Q: The target is a DUF7041 domain-containing protein from Entelegynae, possibly just one domain of it: MEEVSEVKIPAFTPSDPSMWFTMLESTFEIAVPKPITTFRTKYNHCFVSLPSETAMSVRDIIISPEKTDPYAQLKSEIISRCGENKTQELLVGEQHLDR

The starting antibody Fv, numbered sequentially along each chain, is: VH: QVQLKESGPGLVAPSQSLSITCTVSGFSLTYNHIHWVRQPPGKGLEWLGVIYVEGSTSYNSALMSRLSINRDNSKSQVFLKLNSLQTDDTAIYYCARRGKKPRGGLDYWGQGTLVTVSA VL: DIQMTQSPASLSASVGETVTITCRASENVYHGLAWYQHKQGKSPQLLVYNGKNLAEGVPSRFSGSGSGTQFSLKINSLQPEDFGSYYCQHLIYGSSTFGGGTKLEIK

Backbone model:
């Protein structure tokens, strides 16, 4: 039977995706009964934790993941595409939310 | 305004090491991948490697034993180092930013810096 | 490693003509292909990304097509400023290769 580690993943933080990944990876290291280390398991936990908007911004990667390290690819592109863009969208969204 | 600017040594002797600095402005290295590309005289473009936003790197397999890419986000600088230089390492060296659109290309380039490897 | 075979290596054409440059990948690169123009003494300029999307500011006479292993760049109604070198590039996470280039010269 496959052993499944339980984790409590913090909510995604669009304003600071790099920090969220730091927290996520710390969660993997302390997972019970053992640390989460495989790239596929890390990918799956990351993917299911993403808000729909964030997942759509990296849709191309989700549909066509690269073979060597799909978690590293997903992490890298979320930080790149969502960090500055999410910060800018949040600032613009605050102006926009007056409706 | 997005800018990248390479600064290199110009002339370097064989067997020594090349160090080039890419200084960026108008965007953050925390959120942008940086690639290195070179063009030897009379030849085509050659991809050298990338440093991703999380700090990991990937290199051209033909050069990876001699090549390293590092950065200092607080100084907005990316560094290329190429060891054990040969004369065929003579080239114009560029740094470039990866666009954030899906499957984006290298949308902003530095002006390039010529490095000549000669005795 | 993925090899990129670009053809032709050089091409002569007149202003007003339409030309097509092709690029073949040794493995499936999906839509992860870009096209660049590179003129002597200048930095490369992105023309096309994602196989078919024009980069900002690129004239509509340029178009990219293809996917998988076969890609083309088409330049309709050549202008004097279009002469120079053209490169394809696959850009997959962790790996990239440029094609050998195509020098487009005035006839």
């Amino acid at each position: 039977m496959e052993e499944v580690s339980e984790v409590k993943i913090p909510a995604f933080t669009p304003s600071d995706p790099s920090m969220w990944f730091t927290m996520l990876e710390s969660t993997f290291e302390i997972a019970v009964p053992k640390p989460i280390t495989t790239f596929r398991t890390k990918y799956n936990h990351c993917f299911v934790s993403l808000p729909s908007e964030t997942a759509m911004s990296v849709r191309d990667i989700i549909i066509s993941p690269e073979k060597t390290d799909p978690y590293a690819q997903l992490k890298s592109e979320i930080i790149s595409r969502c960090g500055e863009n999410k910060t800018q969208e949040l600032l613009v969204g605050e102006q926009h939310l007056d409706r | 305004q997005v800018q990248l600017k390479e600064s290199g040594p110009g002339l370097v002797a064989p067997s020594q090491s090349l160090s080039i600095t890419c200084t960026v402005s108008g965007f953050s290295l925390t959120y942008n991948h940086i690639h290195w590309v070179r063009q030897p005289p009379g030849k085509g473009l050659e991809w050298l490697g990338v440093i991703y936003v999380e700090g990991s790197t990937s290199y051209n397999s033909a050069l990876m034993s001699r090549l390293s890419i590092n950065r200092d986000n607080s100084k907005s600088q990316v560094f290329l180092k190429l060891n054990s230089l040969q004369t065929d390492d003579t080239a114009i060296y560029y740094c470039a930013r990866r666009g954030k659109k899906p499957r984006g290309g290298l949308d902003y380039w530095g002006q390039g810096t010529l490095v000549t490897v000669s005795a | 490693d993925i090899q990129m075979t670009q053809s032709p290596a050089s091409l002569s054409a007149s202003v007003g003509e339409t030309v097509t440059i092709t690029c073949r990948a040794s493995e499936n690169v999906y839509h992860g292909l870009a096209w660049y123009q590179h003129k002597q003494g200048k930095s490369p300029q992105l023309l096309v990304y994602n196989g078919k999307n024009l980069a900002e500011g690129v004239p509509s006479r340029f178009s990219g097509s293809g996917s998988g292993t076969q890609f083309s760049l088409k330049i309709n109604s050549l202008q004097p400023e279009d002469f120079g070198s053209y490169y394809c590039q696959h850009l997959i996470y962790g790996s990239s290769t440029f094609g050998g280039g195509t020098k487009l010269e005035i006839k």

A: All structures here are computed, as is every verdict on whether a change strengthens, weakens or preserves binding.

Q: How does the VH K100H variant, in CDR-H3, bind compared with the starting design?

A: It is predicted to bind more weakly. VH Lys100 packs against the target's Ser80, hydrogen-bonds to its backbone and forms a salt bridge with Glu84. The variant cannot be placed reliably, but histidine, shorter and mostly uncharged, probably cannot keep that bridge.

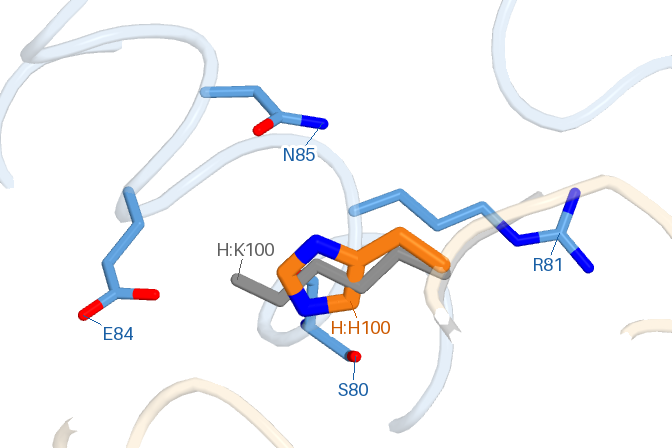
VH K100H laid onto the earlier pose near target Ser80, Arg81 and Glu84, with the old side chain gray, the new one orange and target residues blue. Each close-up shows one of several predicted models, with close polar atoms joined by dashes; the text follows the consensus of the predictions, so the two can differ.

Q: Before I order VH Y31N, in CDR-H1, does it hurt binding?

A: Yes, predicted binding suffers badly. VH Tyr31 lies against the target's Ile79, Gly83 and Glu84, and its backbone hydrogen-bonds to Ser80. No dependable pose emerges with asparagine, which presumably is too small and polar to cover that surface.

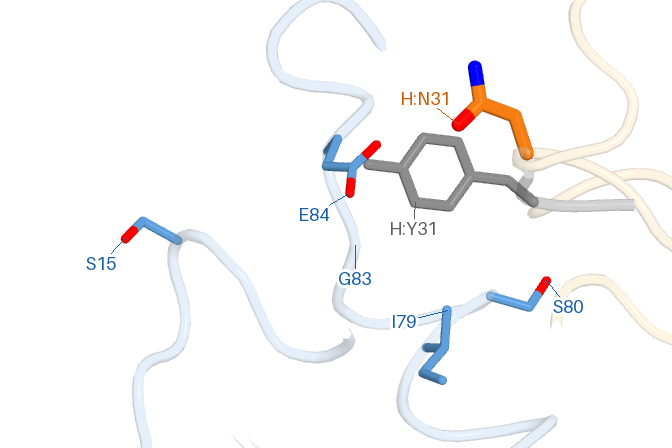
VH Y31N with target Ile79, Ser80, Gly83 and Glu84.

Q: What would you expect VH H33N, in the same loop, to do to binding strength?

A: Probably weaken it greatly. VH His33 rests on the target's Ser76 and Ser80 and hydrogen-bonds to Glu77. The variant's position is uncertain. Asparagine can also hydrogen-bond, so the ring's shape and reach may be what matter.

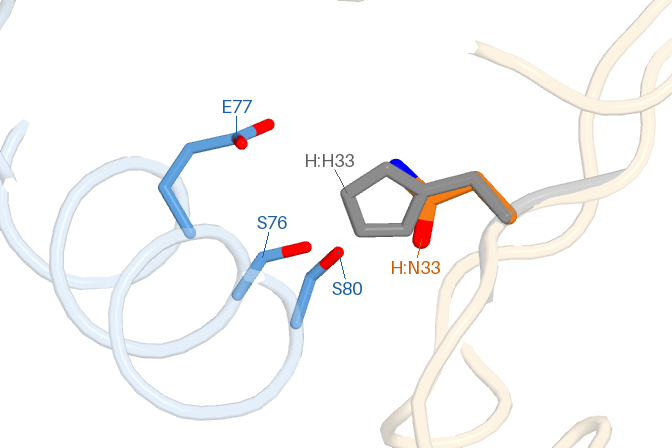
VH H33N laid onto the earlier pose near target Ser76, Glu77 and Ser80.

Q: What is the predicted consequence of VH E54S, in CDR-H2?

A: Decline, and a steep one. VH Glu54 touches the target's Ser76 and hydrogen-bonds to it. Serine yields no trustworthy pose, perhaps because it is too short to span the gap and lacks the acceptor oxygens of a carboxylate.

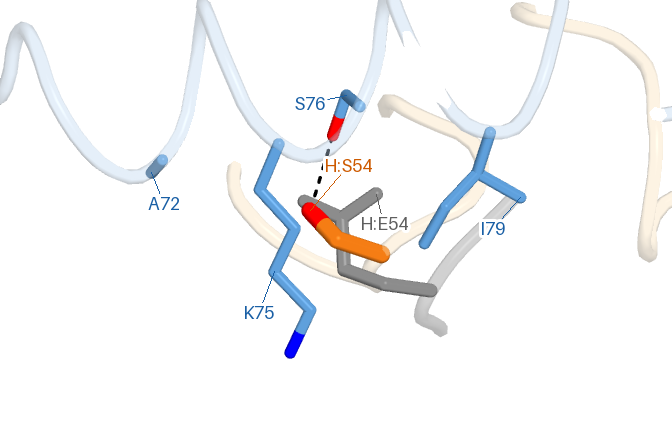
VH E54S with target Ala72, Lys75, Ser76 and Ile79.

Q: Suppose someone swaps in VL G94R, in CDR-L3. Is that an upgrade?

A: Yes, a large predicted upgrade, and it becomes the current lead. VL Gly94 has no stable contact with the target. Arginine packs against the target's Ala72 and Gln73, hydrogen-bonds to Ser76 and the Ala72 backbone, and uses its own backbone to bond to Glu66. Its long chain and several hydrogen-bond donors seem well suited to this polar surface.

The binder also shifts. VH Tyr52 meets target Ser76, VH Lys100 meets Arg81, and VL Glu27 forms a salt bridge with Lys67. Meanwhile VL Tyr93 leaves target Ala72 and Gln73, and VH Arg98 loses its salt bridge with Glu77.

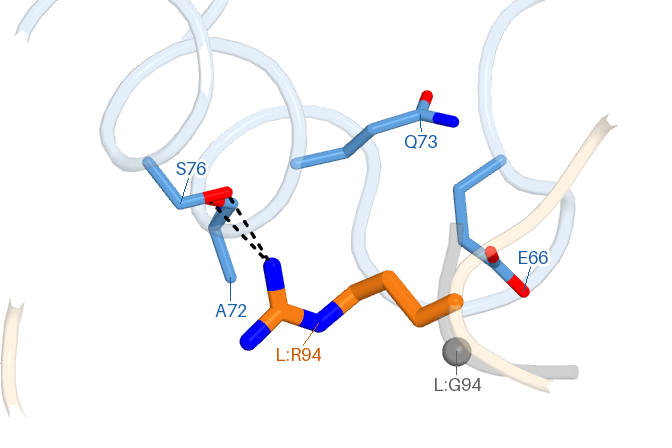
VL G94R with target Glu66, Ala72, Gln73 and Ser76, the old binder laid onto the new pose.

Q: With VL Arg94 in place, is VH Y31K expected to increase affinity?

A: No, a large decrease is expected. In the current lead, VH Tyr31 covers the target's Gly83 and Glu84 and keeps its backbone bond to Ser80. Lysine could in principle pair with Glu84, but gives no reliable pose. Together with the asparagine result, this suggests a need for a broad ring.

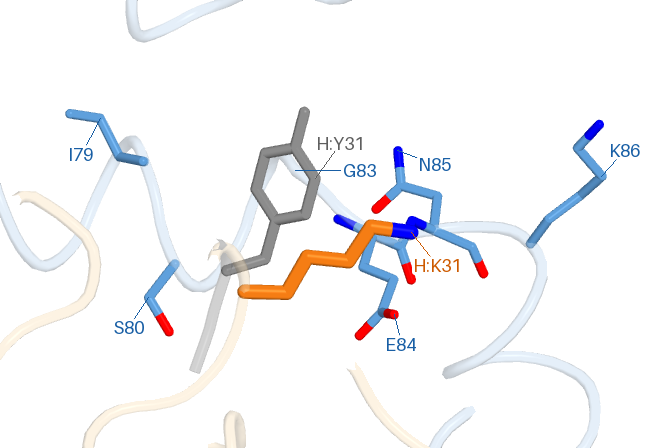
VH Y31K laid onto the earlier pose near target Ile79, Ser80, Gly83 and Glu84.

Q: How does the VL Y49N variant, in the framework, bind compared with the current lead?

A: Far more weakly, by prediction. VL Tyr49 has no lasting contact with the target and the variant cannot be placed with confidence, so contacts do not explain this. The tyrosine may help support neighboring loops.

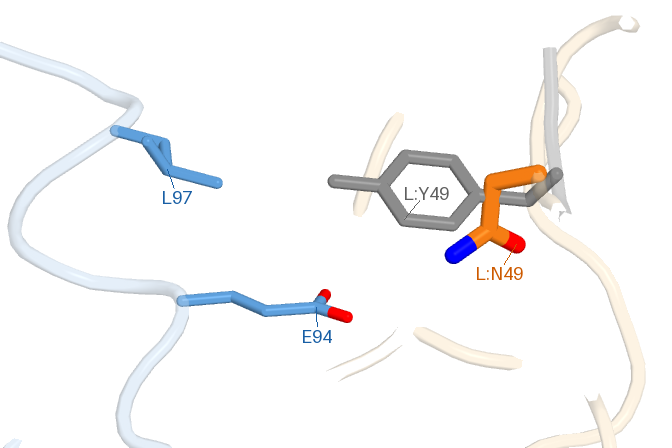
VL Y49N laid onto the earlier pose near target Glu94 and Leu97.

Q: Before VL R94K goes on the order sheet, does it hurt binding?

A: Yes, severely in the prediction. VL Arg94 engages the target's Glu66, Ala72, Gln73 and Ser76, whereas lysine leaves the pose unresolved. Both are positive, so the benefit likely depends on arginine's flat guanidinium group, which can donate hydrogen bonds over a wider span.

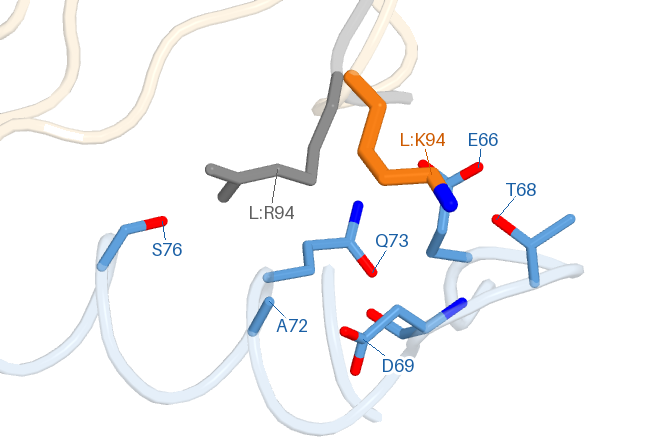
VL R94K laid onto the earlier pose near target Glu66, Ala72, Gln73 and Ser76.

Q: What do you expect from VH R97S, at the base of CDR-H3?

A: Probably weaker binding. Neither arginine nor serine holds a contact with the target here. Elsewhere, VH Arg98 regains its salt bridge with target Glu77, but VH Lys100 stops packing against Ser80, VH Arg103 loses its backbone bond to Asp60, and VL Tyr93 leaves Lys67. VH Arg97 may therefore help shape the loop.

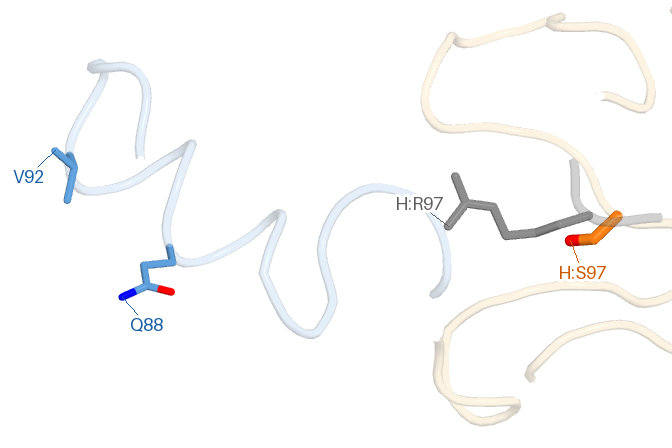
VH R97S with target Gln88 and Val92.

Q: Can you sum up the predicted effect of VL Y49R?

A: Decline, a large one. Again the tyrosine has no steady target contact to lose, and the variant has no credible pose. Since both a small amide and a long cation fare poorly, the aromatic ring may have a structural role.

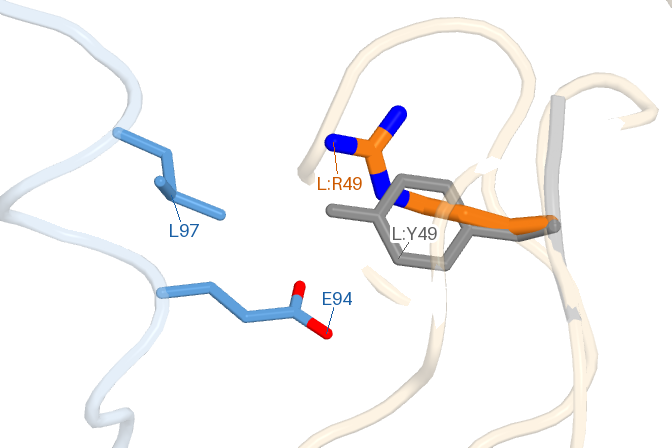
VL Y49R laid onto the earlier pose near target Glu94 and Leu97.

Q: Would swapping in VH R103Y, in CDR-H3, be an upgrade?

A: Yes, a predicted upgrade, and this variant, which keeps VL Arg94, is now the current lead. VH Arg103 packs against the target's Asp60 and bonds to it through its own backbone. Tyrosine preserves both contacts and adds a hydrogen bond to Ser64. Its ring plausibly supplies the packing while its hydroxyl reaches the loop beyond the helix.

VH Pro102 also gains contact with target Arg59, VL Tyr30 with Ile63, and VL Tyr93 with Pro65. In exchange, VH Tyr52 eases away from target Ser76, and VL Arg94 gives up its backbone bond to Glu66 and its packing against Ala72.

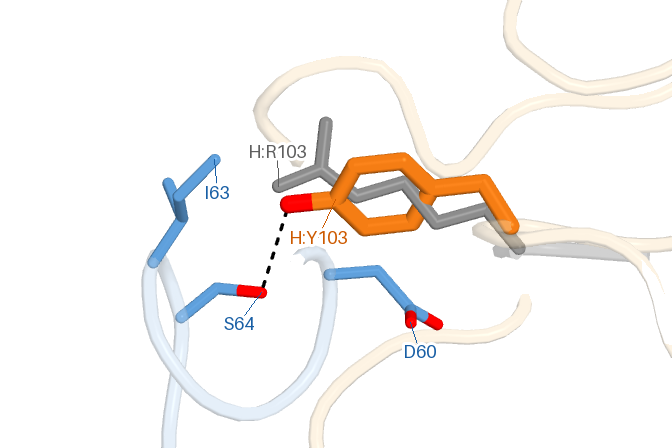
VH R103Y with target Asp60, Ile63 and Ser64.

Q: Is VH Y52R, in CDR-H2, expected to raise affinity?

A: No, a decrease is expected. Either residue only grazes the target's Ser76, but the binder moves. Salt bridges form from VH Arg98 to target Glu77 and from VL Arg94 to Glu66, and VL Tyr93 reaches Gln73. Packing is lost between VH His33 and target Glu77, VL Tyr30 and Ile63, and VL Tyr93 and Pro65. The new charge pairs apparently do not make up for the poorer fit.

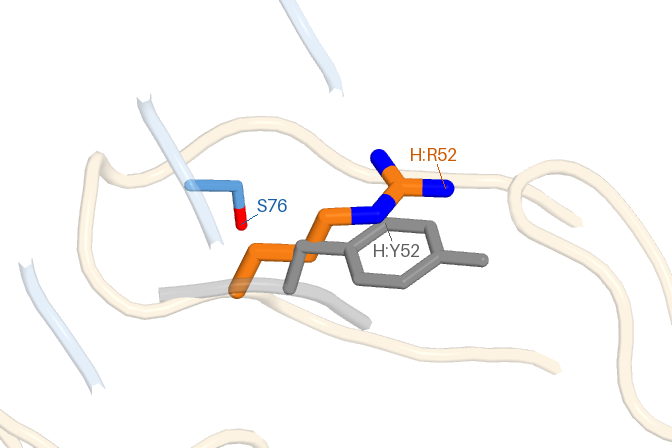
VH Y52R with target Ser76.

Q: How does the VH P102G variant, in CDR-H3, compare with the current lead?

A: It is predicted to bind much more weakly. VH Pro102 sits against the target's Arg59 and Asp60, while glycine instead makes a backbone hydrogen bond to Arg81. The pose changes and picks up other contacts, including VH Glu54 with target Lys75, but VH Tyr103 loses its backbone bond to Asp60 and VL Tyr30 leaves Ile63. Proline's rigidity probably holds the loop in a useful shape.

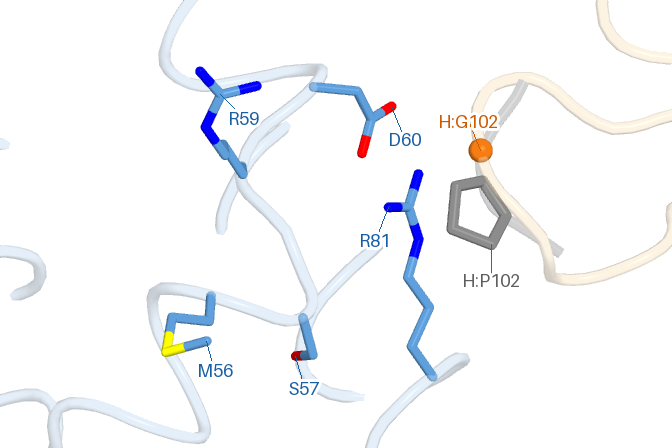
VH P102G with target Arg59, Asp60 and Arg81.

Q: Before I order VH P102S, does it harm binding?

A: Yes, predicted binding drops sharply. Serine keeps no stable contact where proline meets the target's Arg59 and Asp60. The binder shifts and restores the bridge from VH Arg98 to target Glu77, yet VH Glu54 loses its hydrogen bond to Ser76 and VH Lys100 its packing against Ser80. Like glycine, serine lacks the ring that likely provides both packing and stiffness.

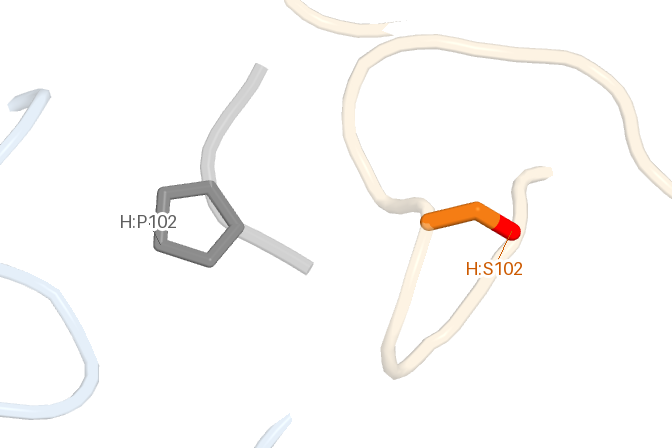
VH P102S, the old binder laid onto the new pose, with no target residue near enough to be drawn.

Q: What would you expect VH V53F, in CDR-H2, to do?

A: Probably weaken binding a great deal. Phenylalanine touches the same target residues as valine: Ser76, Ile79 and Ser80. However, its bulk seems to push the binder out of position. VH Glu54 loses its hydrogen bond to target Ser76, VH Lys100 its packing against Ser80, and VL Arg94 its packing against Gln73.

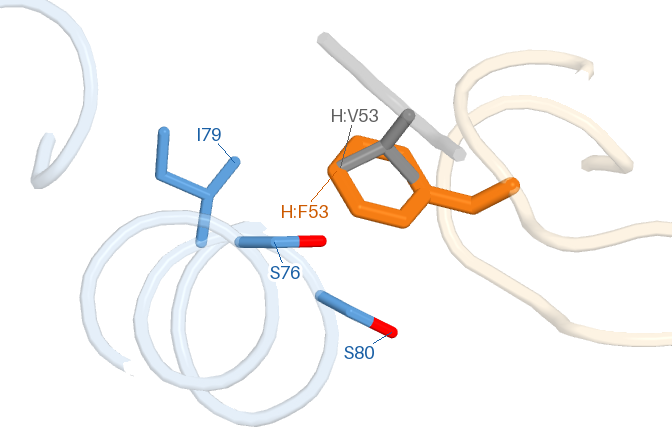
VH V53F with target Ser76, Ile79 and Ser80.

Q: What is predicted for VL I92T, in CDR-L3?

A: Decline. VL Ile92 just brushes the target's Ser64, and threonine makes no consistent contact. Next door, VL Tyr93 trades target Pro65 for Gln73 and Ser76, while VL Arg94 leaves Gln73. The bridge from VH Arg98 to target Glu77 returns. The larger, nonpolar isoleucine may matter mainly for positioning its neighbors.

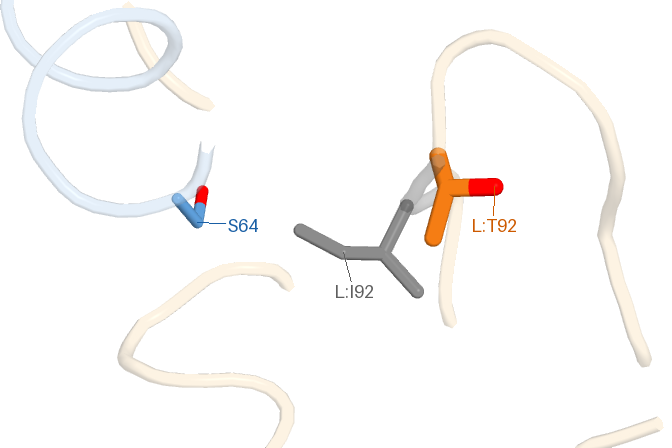
VL I92T with target Ser64.

Q: Suppose VL R94N goes in. Is that an upgrade?

A: No, a major predicted downgrade. In the current lead, VL Arg94 lies against the target's Glu66 and Gln73 and hydrogen-bonds to Ser76. Asparagine produces no dependable pose. The results with glycine, lysine and asparagine together suggest that this site needs both arginine's reach and its guanidinium group.

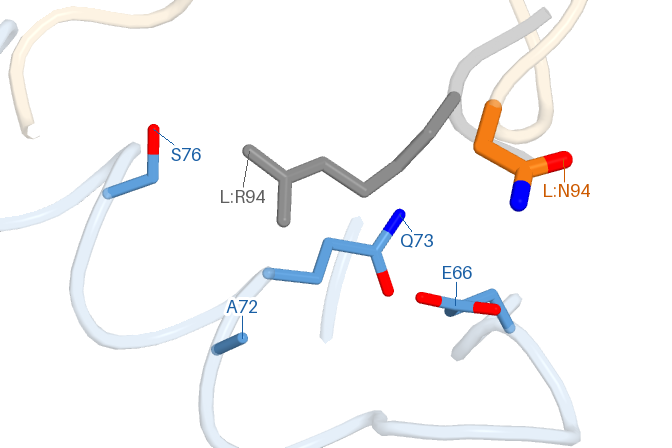
VL R94N laid onto the earlier pose near target Glu66, Ala72, Gln73 and Ser76.

Q: Which design comes out best overall?

A: The one carrying VL G94R and VH R103Y. It is predicted to bind far better than the start, with moderate confidence in the modelled interface. Its sequence is: VH: QVQLKESGPGLVAPSQSLSITCTVSGFSLTYNHIHWVRQPPGKGLEWLGVIYVEGSTSYNSALMSRLSINRDNSKSQVFLKLNSLQTDDTAIYYCARRGKKPYGGLDYWGQGTLVTVSA VL: DIQMTQSPASLSASVGETVTITCRASENVYHGLAWYQHKQGKSPQLLVYNGKNLAEGVPSRFSGSGSGTQFSLKINSLQPEDFGSYYCQHLIYRSSTFGGGTKLEIK

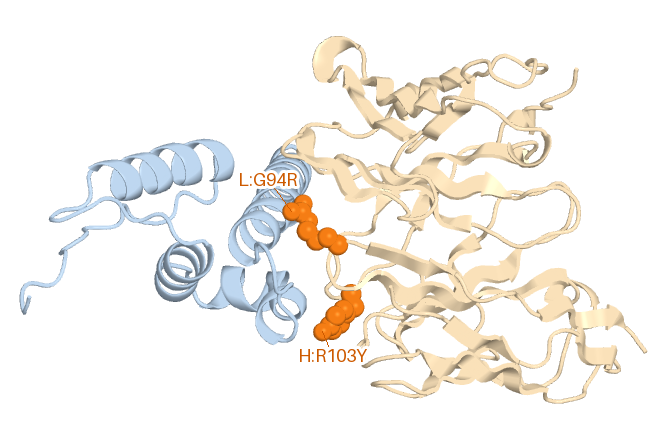
The whole final complex, with the target pale blue, the binder pale orange and the side chains that differ from the start as orange spheres.

Q: What does this target want from a binder?

A: Along the target's helical stretch from Ala72 to Glu84, the predictions favor close packing combined with well-placed polar groups. That means an aromatic ring at VH Tyr31, a hydrogen-bonding ring at VH His33, a compact nonpolar side chain at VH Val53, a long acceptor at VH Glu54 and a long cation at VH Lys100. At VL position 94 they favor arginine, reaching target Gln73 and Ser76.

From the target's Arg59 to Glu66, they favor a rigid VH Pro102 followed by VH Tyr103, which links Asp60 and Ser64, with VL Tyr30 and VL Tyr93 adding packing.

They disfavor shortening the contacting side chains, adding bulk at VH position 53, or treating lysine as a stand-in for VL Arg94. They also favor keeping VL Tyr49, VL Ile92, VH Tyr52 and VH Arg97, although these touch the target little or not at all. An extra salt bridge is not enough by itself: every variant that restores the one between VH Arg98 and target Glu77 loses packing elsewhere and is predicted to bind more weakly.